Variants of a nanobody against a bacterial DUF2442 domain-containing protein

The target is a bacterial DUF2442 domain-containing protein: MIYVTKVQVVGPNSLLLTYNDGLVKPVNLRRMLWGEIFEHLRDLDYFAQVQLNEWTVYWPNGADFAPEFLYQMEPEPSPLVKA

The starting nanobody, numbered sequentially along its chain: EVQLVESGGRLVRTGGSLRLSCAASGFTSIIKTVGWFRQAPGKEREVVAAIMTVDGSTTHASFVKGRFTISRDNAKNTVYLQMNSLKPEDTAVYYCAAARYHGFPSPEFMDYWGQGTQVTVSS

In silico complex, binder last:
């Protein structure tokens, strides 16, 4: 069972996520903001209000993502290290 | 456990209308998202529309915008897909699916699926 243990905002619609298996991965959610519940997340001040429950990240309006979805996302590219 | 049962699929003429129903039963209080998906022969299953149970927010795929509308009747635990101006390319098996999260409604992240209902649009 995979779940998120830490979240940091690291850019516009970008989060650095730590998982229970020790993985640390930056993800960009901009292309995943689909539908009206997610429209507020395009505002940077609102996006920064992200919170963490026992399993995953969520926002005050109830928007969230499945922890497995976040885990499977490709990491946001680092400008210093390219693979 | 959550169970989803679709109904309403049938043969209709081009330009016709059809309403699909998805009845949910079981532990439905854990469901945050219900979506309609479709799969035509030889194609991948794709999202048609989704609705959030918390506030009724909806989203529709661009290829059906203006023609299809997702809606919900909370009292009956039923979600509908109203399909208007049907075209032969809308022919597919239509599936209802539900998820325990609000995230992007893609097939691989839905938790519960119905068995599907066939929609056939003739010219």
């Amino acid at each position: 069972m995979i779940y998120v243990t830490k979240v940091q905002v690291v850019g516009p619609n970008s989060l650095l996520l730590t998982y229970n298996d020790g993985l640390v991965k930056p993800v960009n959610l901009r292309r995943m903001l689909w539908g009206e519940i997610f429209e507020h997340l395009r505002d940077l001040d609102y996006f920064a209000q992200v919170q963490l429950n026992e399993w995953t990240v969520y926002w005050p309006n109830g928007a969230d993502f499945a922890p497995e979805f976040l885990y499977q996302m490709e990491p946001e590219p680092s400008p210093l290290v390219k693979a | 456990e959550v169970q989803l049962v679709e109904s309403g699929g049938r043969l209709v003429r081009t330009g016709g209308s059809l309403r699909l129903s998805c009845a949910a039963s079981g532990f439905t209080s854990i469901i945050k998202t219900v979506g309609w998906f479709r799969q035509a022969p030889g194609k991948e299953r794709e999202v048609v529309a989704a609705i959030m149970t918390v506030d009724g927010s909806t989203t529709h795929a661009s290829f059906v915008k203006g023609r299809f509308t997702i809606s919900r009747d909370n009292a009956k635990n039923t979600v509908y897909l109203q399909m208007n101006s049907l075209k032969p390319e809308d022919t597919a098996v239509y599936y209802c699916a539900a998820a325990r999260y609000h995230g992007f409604p893609s097939p691989e992240f839905m938790d519960y699926w119905g068995q599907g209902t066939q929609v056939t649009v003739s010219s």

Every effect on binding here is estimated from computed structures, and none has been tested in an experiment.

1. We begin with F104P, in the binder's CDR3, and predicted affinity is higher. The starting design cannot be placed reliably on the target, whereas this variant settles with P104 against target F69. Proline restricts the backbone while offering a small nonpolar ring, so it may hold the loop in a useful shape. This variant becomes the incumbent, the design on which we build.

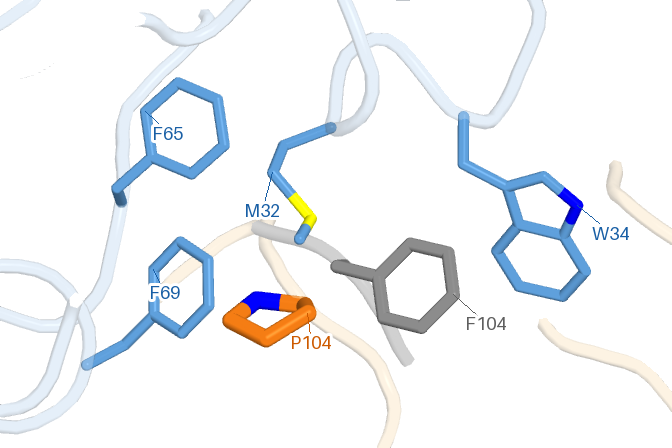
F104P beside target M32, W34, F65 and F69, with the old side chain in gray, the new one in orange and target residues in blue. In every panel, a dashed line is a polar contact in that particular model; a bond that most other predictions lack is treated as absent in the text.

2. R100K, also in CDR3, gives lower predicted affinity. The arginine only grazes target D64, yet with lysine the binding position becomes uncertain. Both are positively charged, and so faint a contact does not explain the loss. R100 stays.

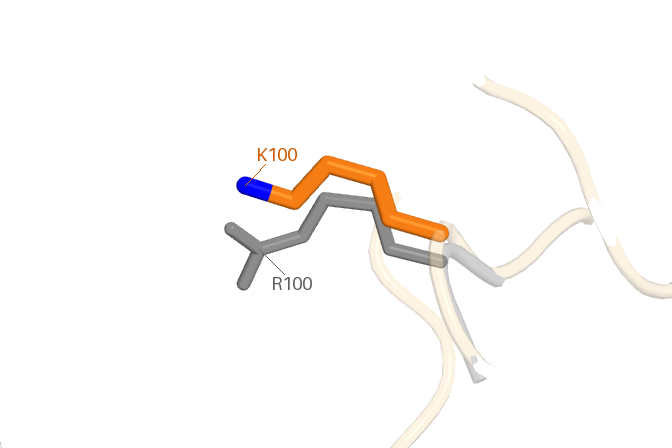
R100K laid onto the earlier design's pose, with no target residue near enough to draw.

3. In CDR2 we try S57N, and predicted affinity is lower than the incumbent's. Serine rests against target E36, while the asparagine variant has no dependable placement. Both side chains are polar, so the added size may be the difficulty.

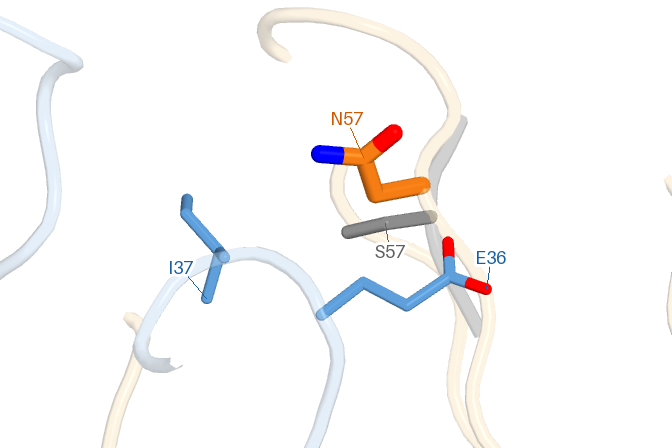
S57N with target E36 and I37.

4. With S57R, predicted affinity is much lower. One might expect arginine to pair with the acidic target E36, but serine's contact gives way to an ill-defined complex. Fit seems to count for more than charge here, and we keep serine.

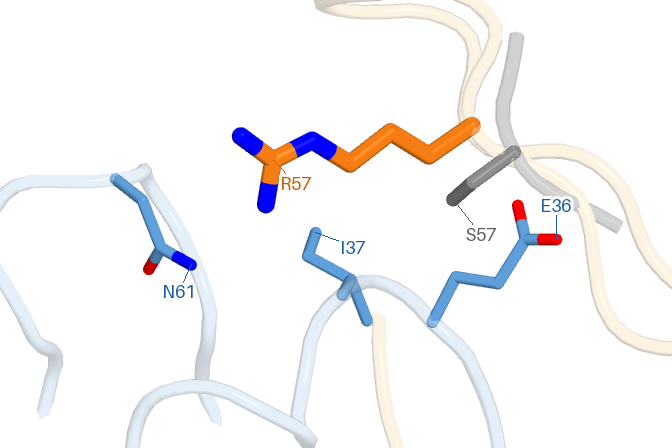
S57R with target E36, I37 and N61.

5. Back in CDR3, G103H lowers predicted affinity. In the incumbent, the backbone of G103 hydrogen bonds to the backbones of target D64 and A66. With histidine, no clear binding position emerges. Backbone pairing brings two chains close together and probably leaves little room for a side chain.

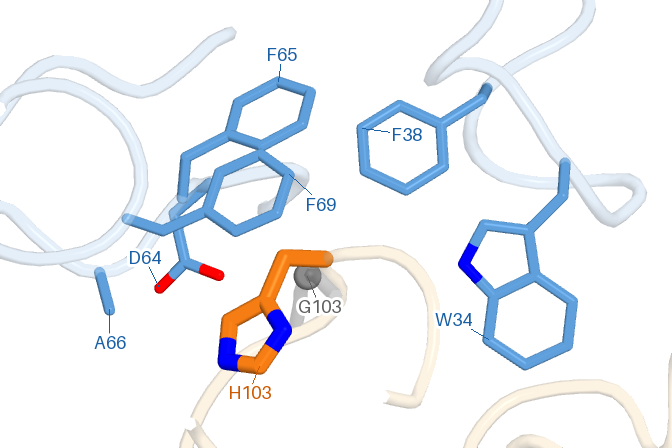
G103H among target W34, F38, D64, F65, A66 and F69.

6. For G103K, predicted affinity is far lower. Lysine is flexible and opposite in charge to target D64, but the well-defined arrangement around glycine's backbone bonds is lost. The loop may need glycine's small size, its access to unusual backbone angles, or both.

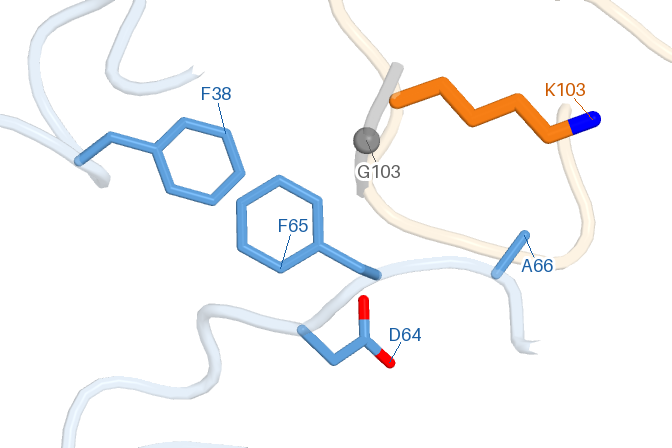
G103K with target F38, D64, F65 and A66.

7. Further along CDR3, F109Y leaves predicted affinity about the same. Phenylalanine lies against target A66, E68, F69 and Q72. Tyrosine keeps E68 and F69, gives up A66 and forms a hydrogen bond with Q72. The gain and loss may cancel, and the incumbent stands.

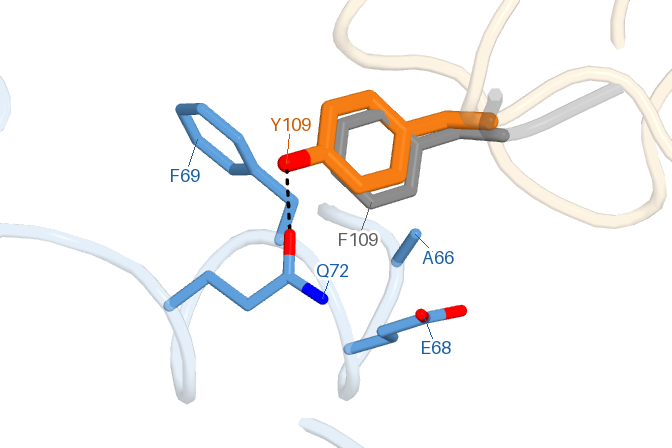
F109Y with target A66, E68, F69 and Q72.

8. At the same position, F109V brings higher predicted affinity. Valine keeps the nonpolar target residues A66 and F69 and lets go of the polar E68 and Q72, which suggests that a ring is unnecessary here. The interface also shifts elsewhere. Binder T33 meets target W34, binder M52 meets target F38, and binder D55 comes near the like-charged target E36. Meanwhile, binder S57 leaves E36, and binder G103 loses its bond to A66. With so much moving, no single contact accounts for the gain. We carry V109 forward.

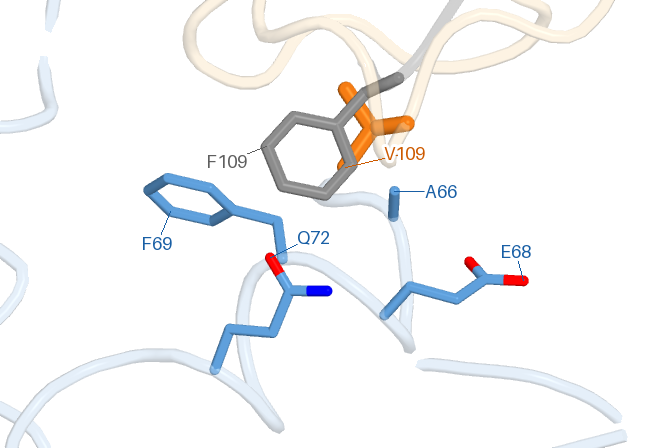
F109V with target A66, E68, F69 and Q72.

9. Next comes G103L, for which predicted affinity is much lower. The incumbent's glycine still pairs with the backbone of target D64, but the leucine variant cannot be positioned with any certainty. Aromatic, charged and aliphatic replacements all fare poorly, pointing to a need for glycine itself.

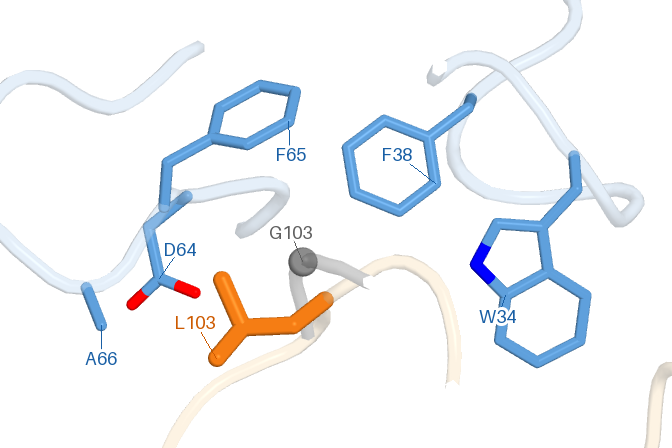
G103L among target W34, F38, D64, F65 and A66.

10. One residue earlier in CDR3, H102T yields higher predicted affinity. Histidine touches target I37 and F38 and spreads its hydrogen bonds over W34, G62 and D64. Threonine keeps I37 and F38, adds A63, and concentrates its bonds on the backbone and side chain of D64. Its short branch, bearing both a hydroxyl and a methyl group, plausibly suits this partly polar spot. CDR2 rearranges too: S57 returns to target E36, the T58 backbone bonds to E36, and T59 meets target G35. Binder T33 and M52 leave target W34, and M52 also leaves F38. This is the new incumbent.

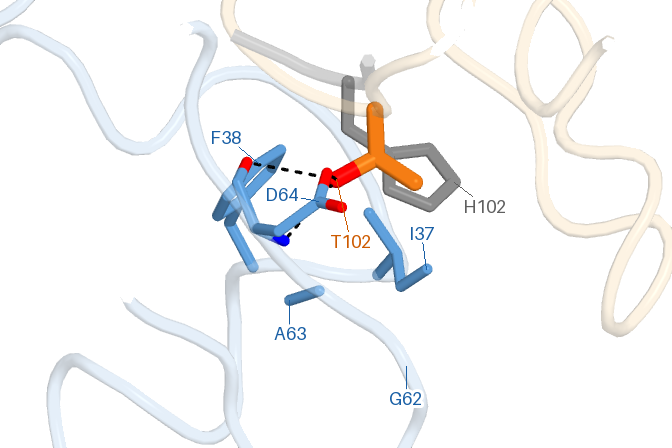
H102T with target I37, F38, G62, A63 and D64.

11. With P104G, predicted affinity is far lower. Proline sits against three aromatic target residues, W34, F65 and F69, while glycine only brushes the latter two. Binder V47 and T59 pick up W34, but binder T102 loses target A63. The likely cost is less nonpolar contact together with a floppier loop.

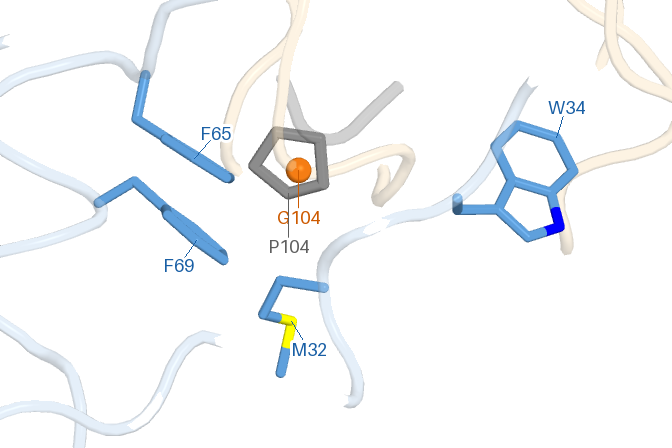
P104G with target M32, W34, F65 and F69.

12. P104N makes predicted affinity much lower as well. Asparagine keeps target F69 and hydrogen bonds to W34, but lacks proline's packing against W34 and F65. Binder T59 gains W34, while binder T102 loses target F38 and A63. A polar bond apparently cannot replace a compact, rigid ring here, so P104 remains.

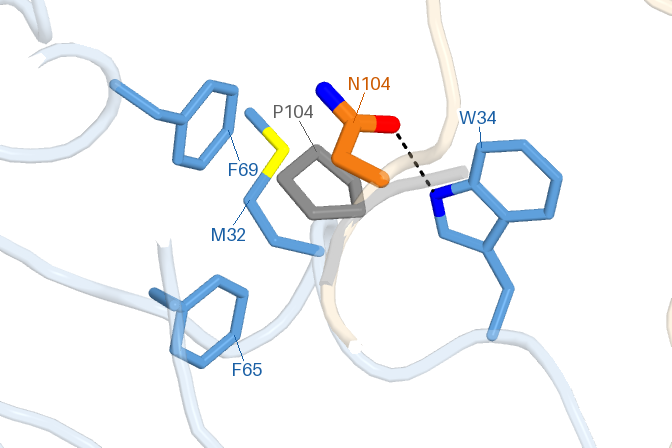
P104N with target M32, W34, F65 and F69.

13. Returning to CDR2 with S57Y, we find lower predicted affinity. Where serine touches target E36, tyrosine lies against W34 and G35, and binder T33, A50 and M52 also gather on W34. In exchange, binder T58 loses its backbone bond to E36, binder T59 leaves G35, and binder T102 leaves target I37. The bulky ring seems to push CDR2 out of a preferable arrangement.

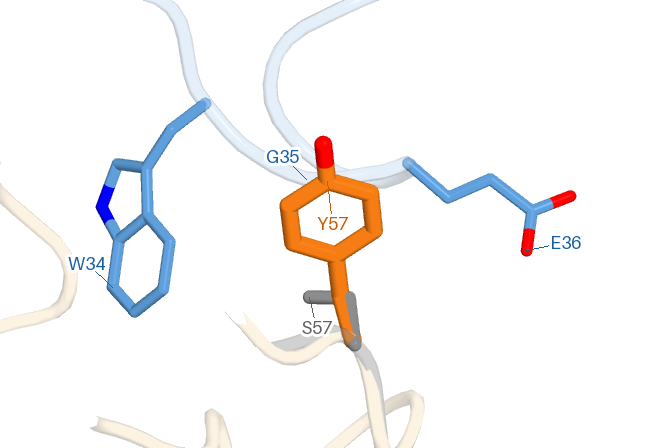
S57Y with target W34, G35 and E36, the old binder laid onto the new pose.

14. In CDR3, P105I gives much higher predicted affinity. Proline contacts only target W34, whereas isoleucine reaches both W34 and F38. Binder V47, in the framework, and binder T59 also close onto W34, and T59 bonds to the backbone of target E36. Binder T102 gives up target F38 and A63, and binder P104 gives up W34. A larger hydrophobic side chain probably covers this aromatic pair better, though freeing the backbone may also contribute. I105 joins the incumbent.

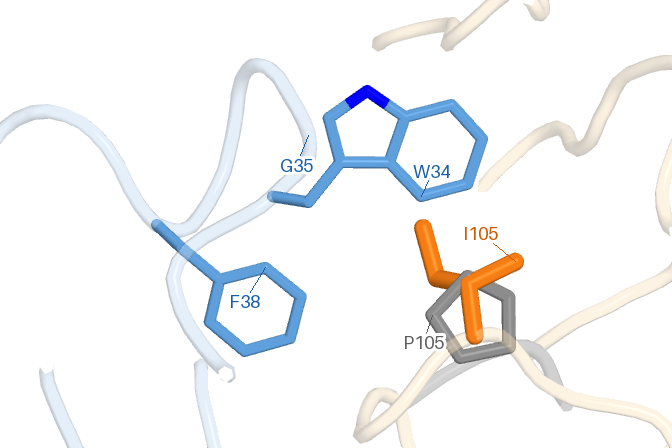
P105I with target W34, G35 and F38.

15. For M52Y, in CDR2, predicted affinity is far lower. Either side chain touches target I37, so the visible changes lie elsewhere: binder T59 loses its bond to the target E36 backbone, and binder I105 loses target F38. A rigid ring may pry apart a region where flexible methionine fits.

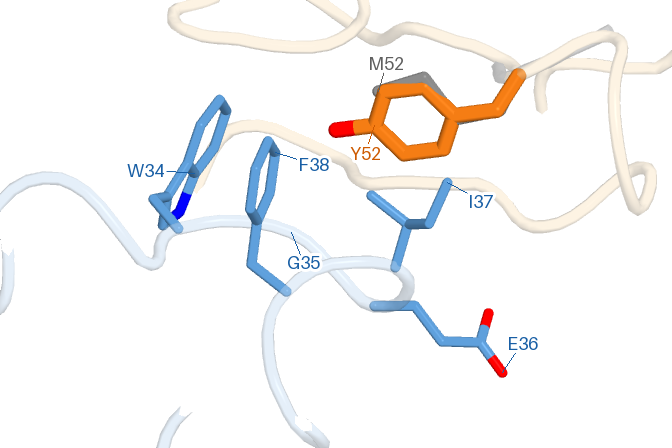
M52Y with target W34, G35, E36, I37 and F38.

16. Y101V, in CDR3, results in lower predicted affinity. Tyrosine stretches across target T56, D64, F65, A66 and P67. Valine holds D64 through A66 and picks up W55, but misses T56 and P67. This broad surface appears to reward the reach of a large ring, and Y101 stays.

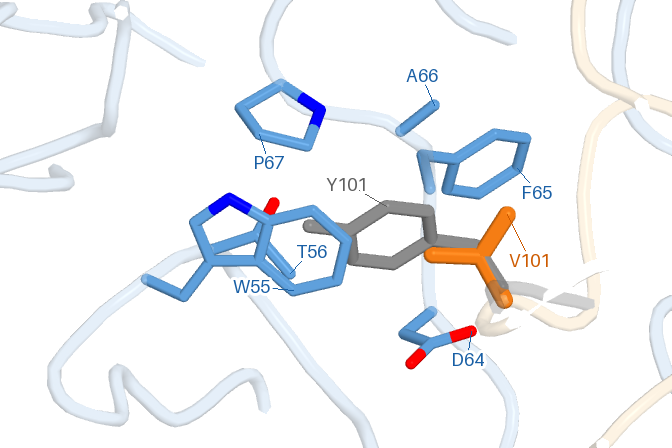
Y101V with target W55, T56, D64, F65, A66 and P67.

17. With S57V, in CDR2, predicted affinity is essentially unchanged. Valine keeps serine's contact with target E36 and adds I37, while binder T58 loses its backbone bond to E36. Set beside asparagine, arginine and tyrosine, though those are tried on earlier incumbents, valine suggests that compactness matters more here than polarity. The incumbent keeps serine.

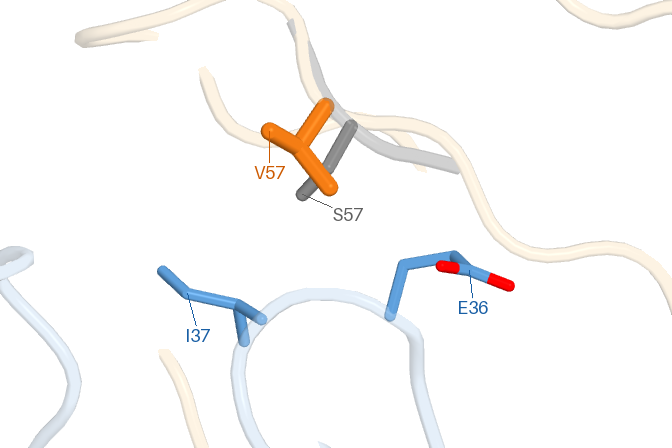
S57V with target E36 and I37.

The best design overall carries H102T, F104P, P105I and F109V. Its modeled interface is well defined, and its predicted affinity is much higher than that of the start.

Its sequence: EVQLVESGGRLVRTGGSLRLSCAASGFTSIIKTVGWFRQAPGKEREVVAAIMTVDGSTTHASFVKGRFTISRDNAKNTVYLQMNSLKPEDTAVYYCAAARYTGPISPEVMDYWGQGTQVTVSS

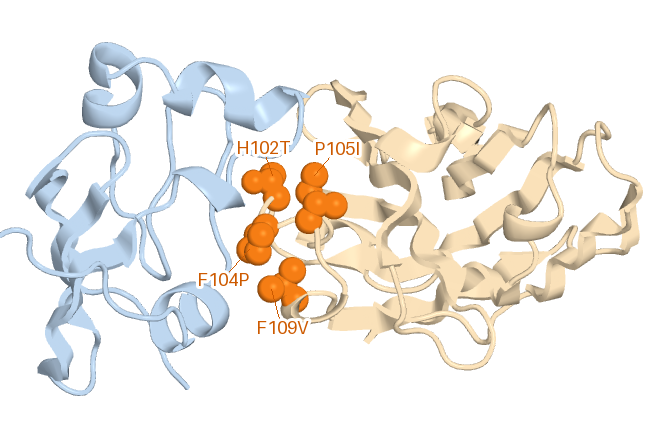
The whole final complex, with the target in pale blue, the binder in pale orange and the side chains that differ from the start as orange spheres.

So what does this target want from a binder? The predictions favor a CDR3 that runs closely along target D64 to A66, with a broad aromatic side chain at binder position 101, a small hydrogen-bonding threonine at 102 and glycine at 103. In the final model, that glycine pairs with the backbones of both D64 and A66, and K32 in the binder's CDR1 adds a salt bridge to D64, although no variant probes it.

Against the target's aromatic residues, the predictions favor well-fitted aliphatic side chains: proline at 104 and valine at 109 against target F69, and isoleucine at 105 across target W34 and F38, with binder V47 and T59 also covering W34. In CDR2, they favor flexible methionine at 52 against target I37 and a compact serine or valine at 57, next to the hydrogen bonds that binder T58 and T59 make to target E36 in the final design.

The predictions argue against replacing the glycine at 103, against glycine, asparagine or phenylalanine at 104, and against valine at 101, tyrosine at 52 or lysine at 100. They also disfavor longer side chains at 57, even one whose positive charge would seem to complement the nearby acid.